Interviewer: The target is bacterial small ribosomal subunit protein bS18: MTTSTTPPSTSAAPQKSRNQARRRLQDYFLQNKGVEIDFKNTELMRRFISPEGKILPGRRTGLSSKNQRKVTKAVKRARAIGLLPFTNHDA

The starting nanobody is: QVQLQESGGGLVQAGGSLRLSCAASGRTDSLNNIGWYRQAPGKERELVATILKNGKTFYADSVRGRFTIARDNAKNTVYLQMNSLNPEDTAVYYCNANGYDRSTRRYLDYWGQGTQVTVSS

Modelled complex:
């Protein structure tokens, strides 16, 4: 008697694609066209920083990969020139 | 832990001048910069000017050459001298200070209550 006992997986391959679509729907800069990623706008940059000063990962920000990289660069630039405080988390 | 108190707002005719003050009290040693944002009706809050602990200043392009930010360290007070005012400068002006407290490892962000600046033509 030959039987397959492998149960069906609920963590199938398309989960990566669904997460990417969800992230794009939540991207702040896609929802708010006309707002630029500007390192001088520290109030905006702080939306993407934890209370402890850690730059939030893309899963938490909901930003596209392109916008996440732009925000990360802008935050690091603001810290380097003194507009935002430097912390240990991302140095 | 830090309180910010703005003063010096009011009504002024176009072309006139006004000086805002932001007095900081409390534990100010962890602050990195103190500055000003403004918000006009129906618009997003925008950076106007800020001054860093080392004395370096930054200005929004719309106010460069007309506004000057300065700090009196003895009084823990930051001043914004606003010259050549025009009606587009009408807004609520908020003092903002940010910093990082190394003992608690937390970002600090403080805001004043805001002061109204109205420029009439």
């Amino acid at each position: 008697m030959t039987t397959s006992t492998t149960p069906p997986s609920t963590s199938a391959a398309p989960q990566k694609s669904r997460n990417q679509a969800r992230r794009r729907l939540q991207d702040y800069f896609l929802q708010n066209k006309g707002v630029e990623i500007d390192f001088k706008n520290t109030e905006l940059m702080r939306r993407f920083i934890s209370p402890e000063g850690k730059i939030l990962p893309g899963r938490r920000t909901g930003l596209s990969s392109k916008n996440q990289r732009k925000v990360t660069k802008a935050v690091k630039r603001a810290r380097a020139i003194g507009l935002l405080p430097f912390t240990n988390h991302d140095a | 832990q830090v309180q910010l108190q703005e003063s010096g707002g009011g009504l002024v005719q176009a072309g006139g001048s006004l000086r805002l003050s932001c007095a900081a009290s409390g534990r100010t040693d962890s602050l990195n910069n103190i500055g000003w944002y403004r918000q006009a009706p129906g618009k997003e809050r925008e950076l106007v000017a800020t001054i860093l602990k080392n004395g370096k200043t930054f200005y929004a392009d719309s106010v460069r050459g007309r506004f000057t930010i300065a700090r009196d360290n003895a009084k823990n007070t930051v001043y914004l001298q606003m010259n050549s005012l025009n009606p587009e400068d009408t807004a609520v002006y908020y003092c903002n200070a940010n910093g990082y407290d190394r003992s608690t490892r937390r970002y600090l962000d403080y805001w004043g209550q805001g002061t109204q600046v109205t420029v009439s033509s």

Designer: All structures and binding effects here are computed, not measured, and may be mistaken.

Interviewer: Numbering sequentially, binder Leu52 touches target Gly82 and Leu83, and binder Phe58 touches target Ile81 and Leu83. Would you expect phenylalanine in place of Leu52 and tyrosine in place of Phe58 to help?

Designer: No, they should hinder engagement, and no reliable pose emerges. Extra bulk may crowd this patch. The start remains our reference, the best so far.

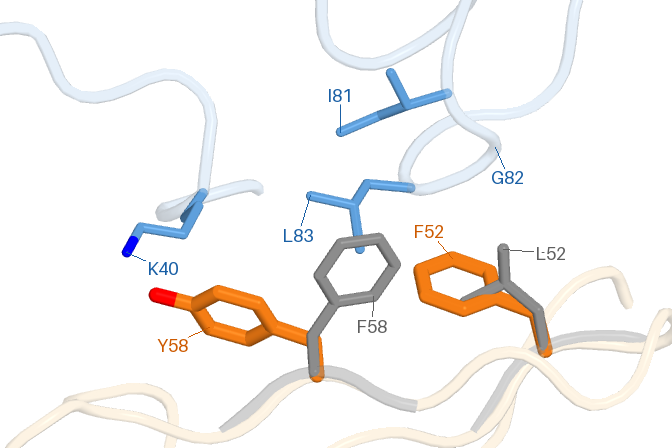
Phe52 and Tyr58 overlaid near target Ile81 and Leu83, with old side chains gray, new ones orange and target residues blue. Only one of the repeated predictions is pictured each time, with dashes for its possible hydrogen bonds; the text goes by what most predictions agree on, which may be fewer bonds.

Interviewer: Characterise phenylalanine in place of Leu52 with aspartate in place of Asn32, which hydrogen-bonds to target Gly82's backbone.

Designer: Predicted binding is impaired, with placement uncertain. Aspartate cannot donate a side-chain hydrogen bond, though Phe52 could also be responsible.

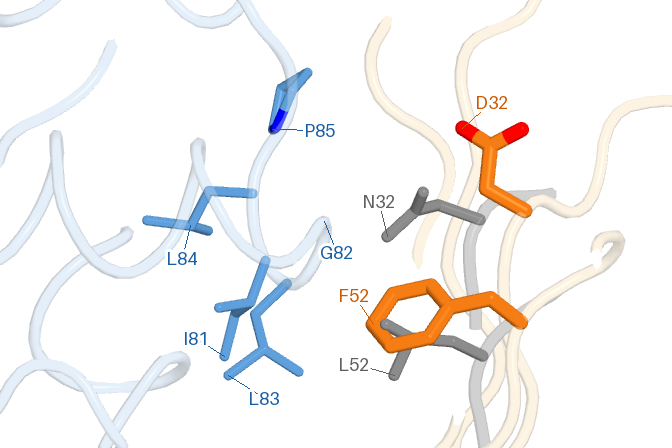
Phe52 and Asp32 near target Gly82, Leu83 and Pro85.

Interviewer: Is binding gained or reduced with serine in place of Asn54, tyrosine in place of Phe58 and phenylalanine in place of Tyr100? Asn54 lacks steady contacts; Tyr100 meets target Pro85 and Thr87.

Designer: Reduced, in the prediction. Without a dependable pose, contacts cannot explain why.

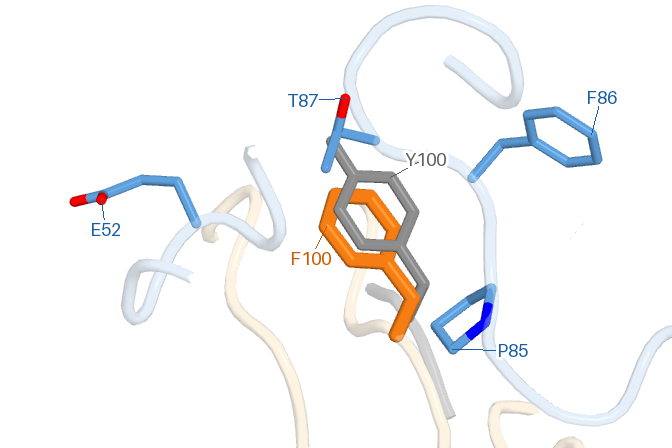
Phe100 near target Pro85 and Thr87.

Interviewer: Would valine in place of Tyr100 help, with serine in place of Asn98, which grazes target Arg46 and Leu83 through Pro85?

Designer: No, engagement should suffer. The pose is unresolved; perhaps the shorter side chains leave gaps.

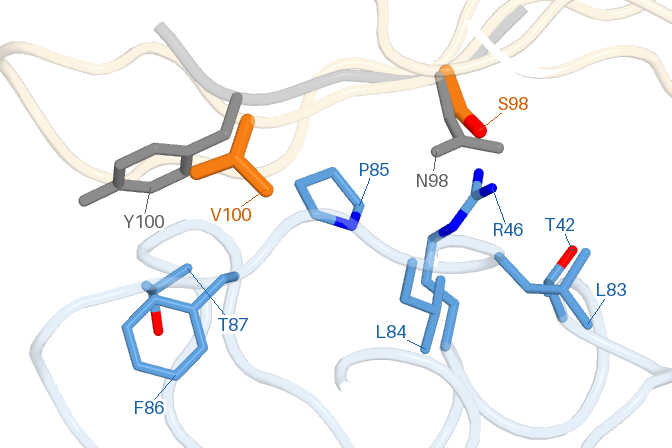
Val100 and Ser98 overlaid near target Leu83 and Pro85.

Interviewer: Binder Gly99 brushes target Pro85, while binder Tyr107 contacts target Arg46, Ile49, Pro51, Gly53, Arg79, Pro85 and Thr87. Characterise isoleucine in place of Gly99 with glutamine in place of Tyr107.

Designer: Modelled binding is impaired, with no settled pose. Losing the ring's extensive packing may contribute.

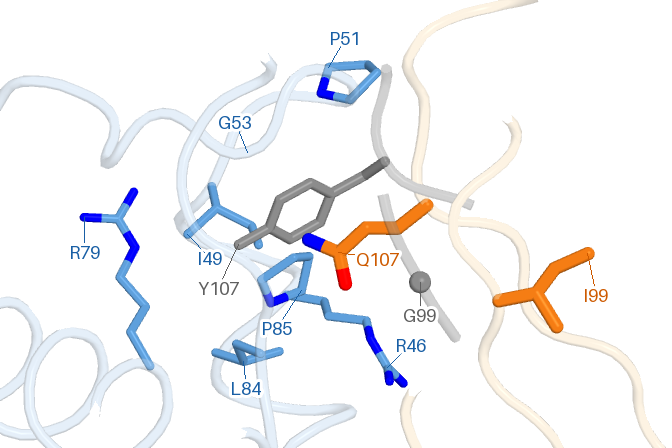
Gln107 and Ile99 near target Ile49 and Pro85.

Interviewer: Binder Asn33 hydrogen-bonds to target Leu83's backbone. Is binding gained or reduced with serine in place of Asn33, threonine in place of Leu52 and leucine in place of Tyr107?

Designer: Gained, by a large predicted margin, making this the reference. Ser33 bonds to target Gly82's backbone, and Thr52 only skims the surface. Leu107 keeps target Ile49, Gly53, Pro85 and the backbone bond to Pro51. Binder Leu47 and Thr50 now reach target Leu83. Smaller side chains may allow closer seating, but no single edit can be credited.

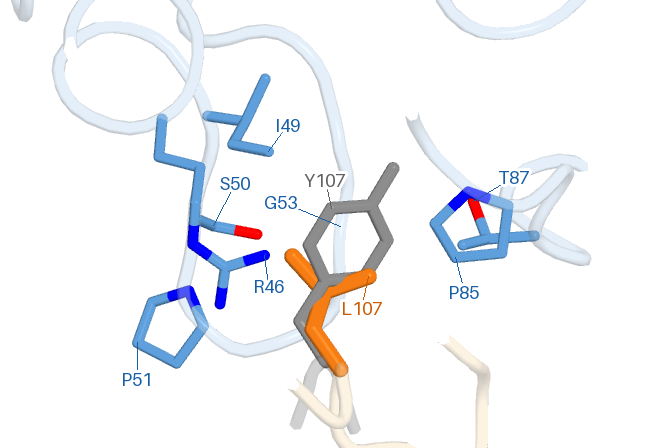
Leu107 near target Ile49, Pro51 and Pro85.

Interviewer: Binder Phe58 now rests against target Phe39, Lys40 and Ile81. Would isoleucine in its place help, with tyrosine in place of Leu107?

Designer: No, they should greatly hinder engagement. Placement becomes unreliable, and either edit might spoil the fit.

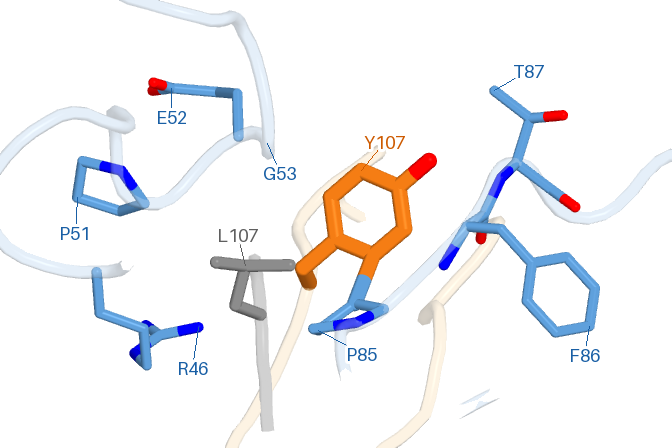
Tyr107 near target Pro51, Gly53 and Pro85.

Interviewer: Characterise isoleucine in place of Phe58 with threonine in place of Arg102, which grazes target Asn88.

Designer: Predicted binding is severely impaired. Thr102 has no stable partner, Ile58 trades target Phe39 for Leu83, and binder Asn32 and Ser33 lose their bonds to target Gly82. The ring at 58 may help position the binder.

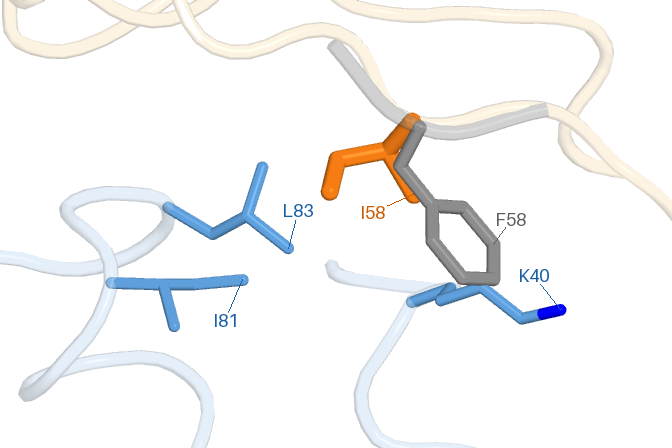
Ile58 near target Lys40, Ile81 and Leu83, with the old binder overlaid.

Interviewer: Is binding gained or reduced with leucine in place of the lightly touching Thr52, leucine in place of Phe58 and tyrosine in place of Leu107?

Designer: Sharply reduced, as modelled, with no trustworthy pose. Restoring bulk while removing the ring at 58 may upset the seating.

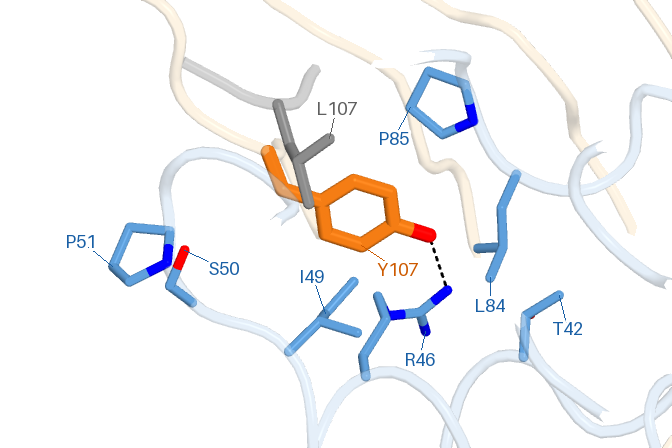
Tyr107 near target Arg46, Ile49 and Pro85.

Interviewer: Would isoleucine in place of Gly99 and asparagine in place of Arg102 help, given how lightly both touch the target?

Designer: No, engagement should fall steeply, and the pose is uncertain. The loop may need glycine's flexibility.

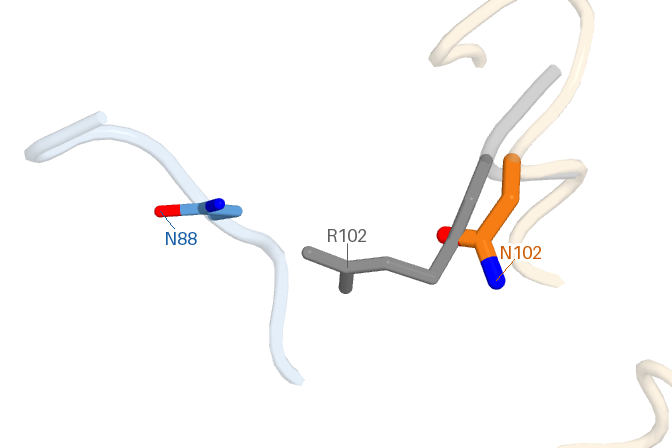
Asn102 overlaid near target Asn88.

Interviewer: Characterise leucine in place of Phe58 with glutamine in place of Leu108, which has no lasting contact.

Designer: Computed binding is greatly impaired. Gln108 also finds no partner. Leu58 touches target Lys40 and Leu83 but misses Phe39 and Ile81, again suggesting the ring matters.

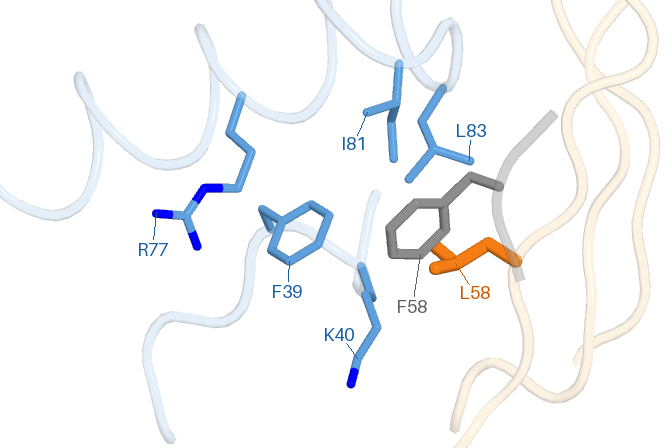
Leu58 with target Phe39, Lys40, Ile81 and Leu83.

Interviewer: Binder Tyr100 still meets target Pro85 and Thr87, and binder Asp109 meets target Arg46. Is binding gained or reduced with phenylalanine in place of Tyr100 and asparagine in place of Asp109?

Designer: Reduced, the prediction says. Phe100 touches target Glu52 and Pro85, and Asn109 keeps target Arg46. Binder Asn32 loses target Gly82 and Pro85, which may explain the cost.

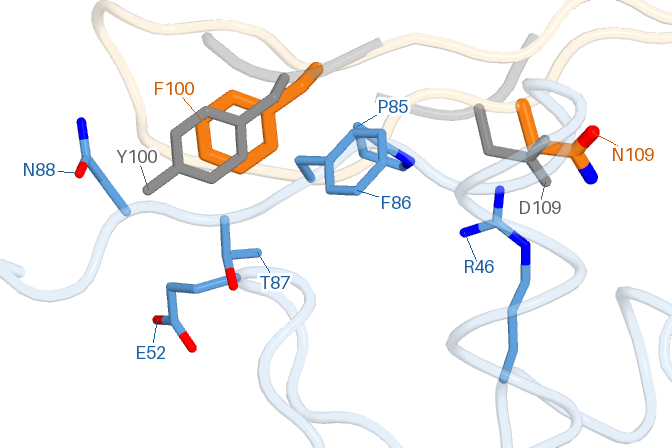
Phe100 and Asn109 near target Arg46, Glu52 and Pro85.

Interviewer: Binder Lys56 hydrogen-bonds to target Ala80's backbone. Would arginine in its place help, with serine in place of Asp109?

Designer: No, they should hinder engagement. Arg56 and Ser109 merely brush target Ala80 and Arg46, respectively, so loosened contacts are a plausible cause.

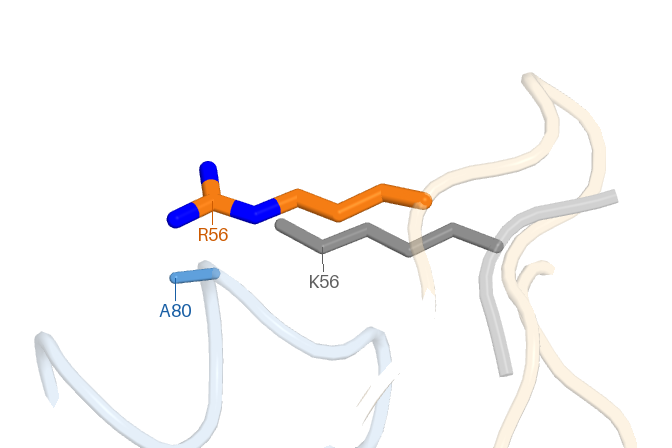
Arg56 near target Ala80.

Interviewer: Characterise leucine in place of Tyr100 with serine in place of Asp29, which lacks steady contacts.

Designer: Predicted binding improves, and both edits enter the reference. Leu100 keeps only target Pro85, while Ser29 remains unengaged. Leucine may suit proline's nonpolar ring, but the contacts don't clearly explain the gain.

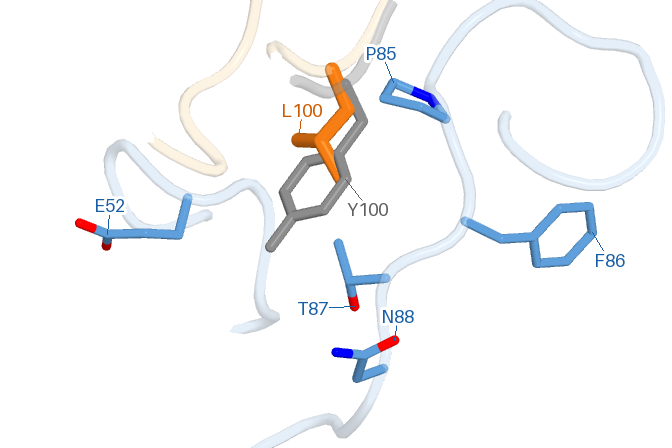
Leu100 near target Pro85 and Thr87.

Interviewer: Is binding gained or reduced with lysine in place of the well-packed Leu107 and leucine in place of Arg105, which skims target Glu52 and Asn88?

Designer: A large reduction is expected, with no convincing pose. A charge probably sits poorly against target Ile49 and Pro85.

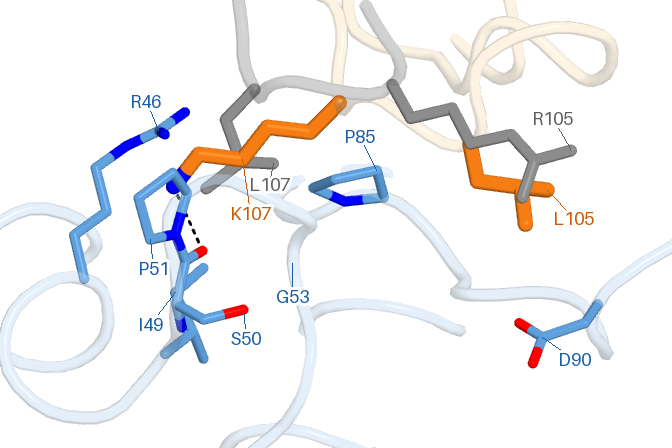
Lys107 and Leu105 near target Ile49, Pro51 and Pro85.

Interviewer: Binder Asn98 now hydrogen-bonds to the backbone of target Gly82 and Leu83. Would valine in its place help, with glutamine in place of Phe58?

Designer: No, engagement should suffer badly, and placement is unresolved. Valine's side chain cannot make those bonds, and losing the ring may compound that.

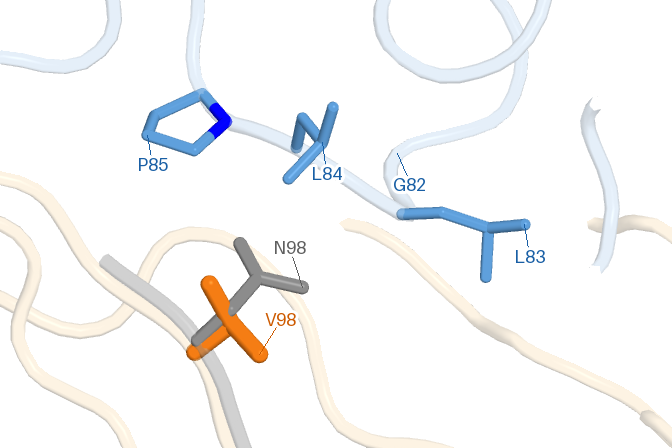
Val98 overlaid near target Gly82 and Leu83.

Interviewer: Characterise arginine in place of Phe58 with glutamine in place of Asn98.

Designer: Modelled binding is heavily impaired, again without a clear pose. The longer amide may miss the backbone, or arginine may pack poorly.

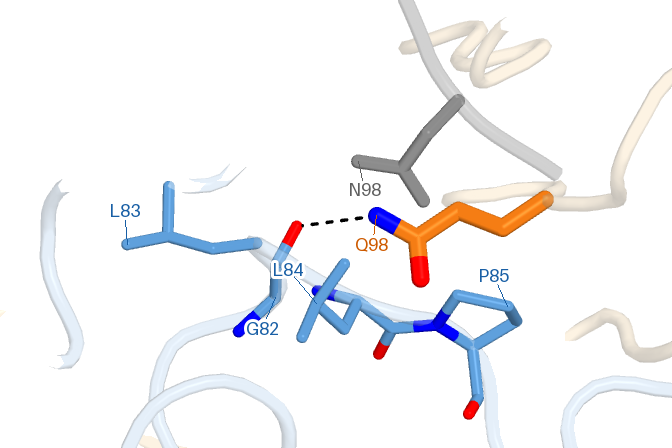
Gln98 near target Gly82 and Leu83.

Interviewer: Binder Thr50 touches target Leu83, and binder Asp109 now hardly reaches target Arg46. Is binding gained or reduced with methionine in place of Thr50 and phenylalanine in place of Asp109?

Designer: Gained, as predicted, so this becomes the reference. The pose shifts: Met50 keeps target Leu83, whose backbone now bonds to binder Asn32 and Ser33. Phe109 lies against target Arg46 and Leu84. Added nonpolar surface from either edit may help.

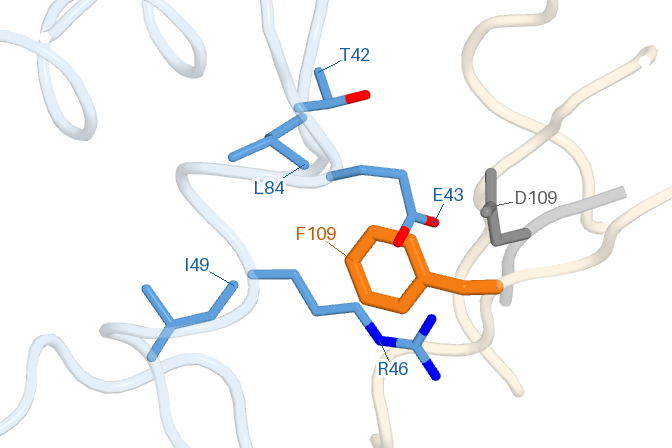
Phe109 near target Arg46 and Leu84.

Interviewer: Would glutamine in place of Phe109 help, with valine in place of Asn96, which hydrogen-bonds to target Glu43?

Designer: No, they should strongly hinder engagement. The pose moves, Val96 loses contact, and Gln109 only grazes target Thr42 and Arg46. Both losses plausibly matter.

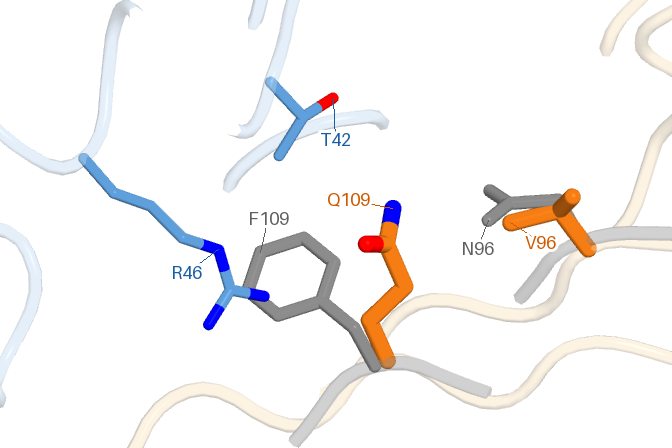
Gln109 and Val96 with target Thr42 and Arg46, the old binder overlaid.

Interviewer: Which design comes out best?

Designer: The one carrying Ser29, Ser33, Met50, Thr52, Leu100, Leu107 and Phe109, predicted to bind far better than the start: QVQLQESGGGLVQAGGSLRLSCAASGRTSSLNSIGWYRQAPGKERELVAMITKNGKTFYADSVRGRFTIARDNAKNTVYLQMNSLNPEDTAVYYCNANGLDRSTRRLLFYWGQGTQVTVSS

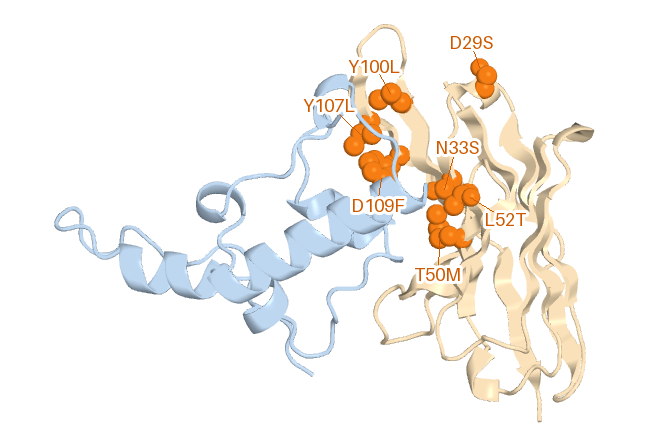
The final complex, target pale blue and binder pale orange, with changed side chains as orange spheres.

Interviewer: What does this target want from a binder?

Designer: The predictions favor small hydrogen-bonding side chains surrounded by nonpolar packing. Binder Asn32, Ser33 and Asn98 engage the target backbone around Gly82 and Leu83, while binder Tyr37 and Asn96 hold target Glu43. Phenylalanine is favored at binder 58, against target Phe39, Lys40 and Ile81, and at binder 109, against target Arg46 and Leu84. Binder leucines at 100 and 107 suit target Pro85, and binder Met50 and Thr52 cover target Leu83.

They disfavor replacing binder Phe58, Asn96 or Asn98, adding bulk at 52 or 99, and putting lysine or glutamine at 107. Since every design combines edits, each individual preference remains an inference.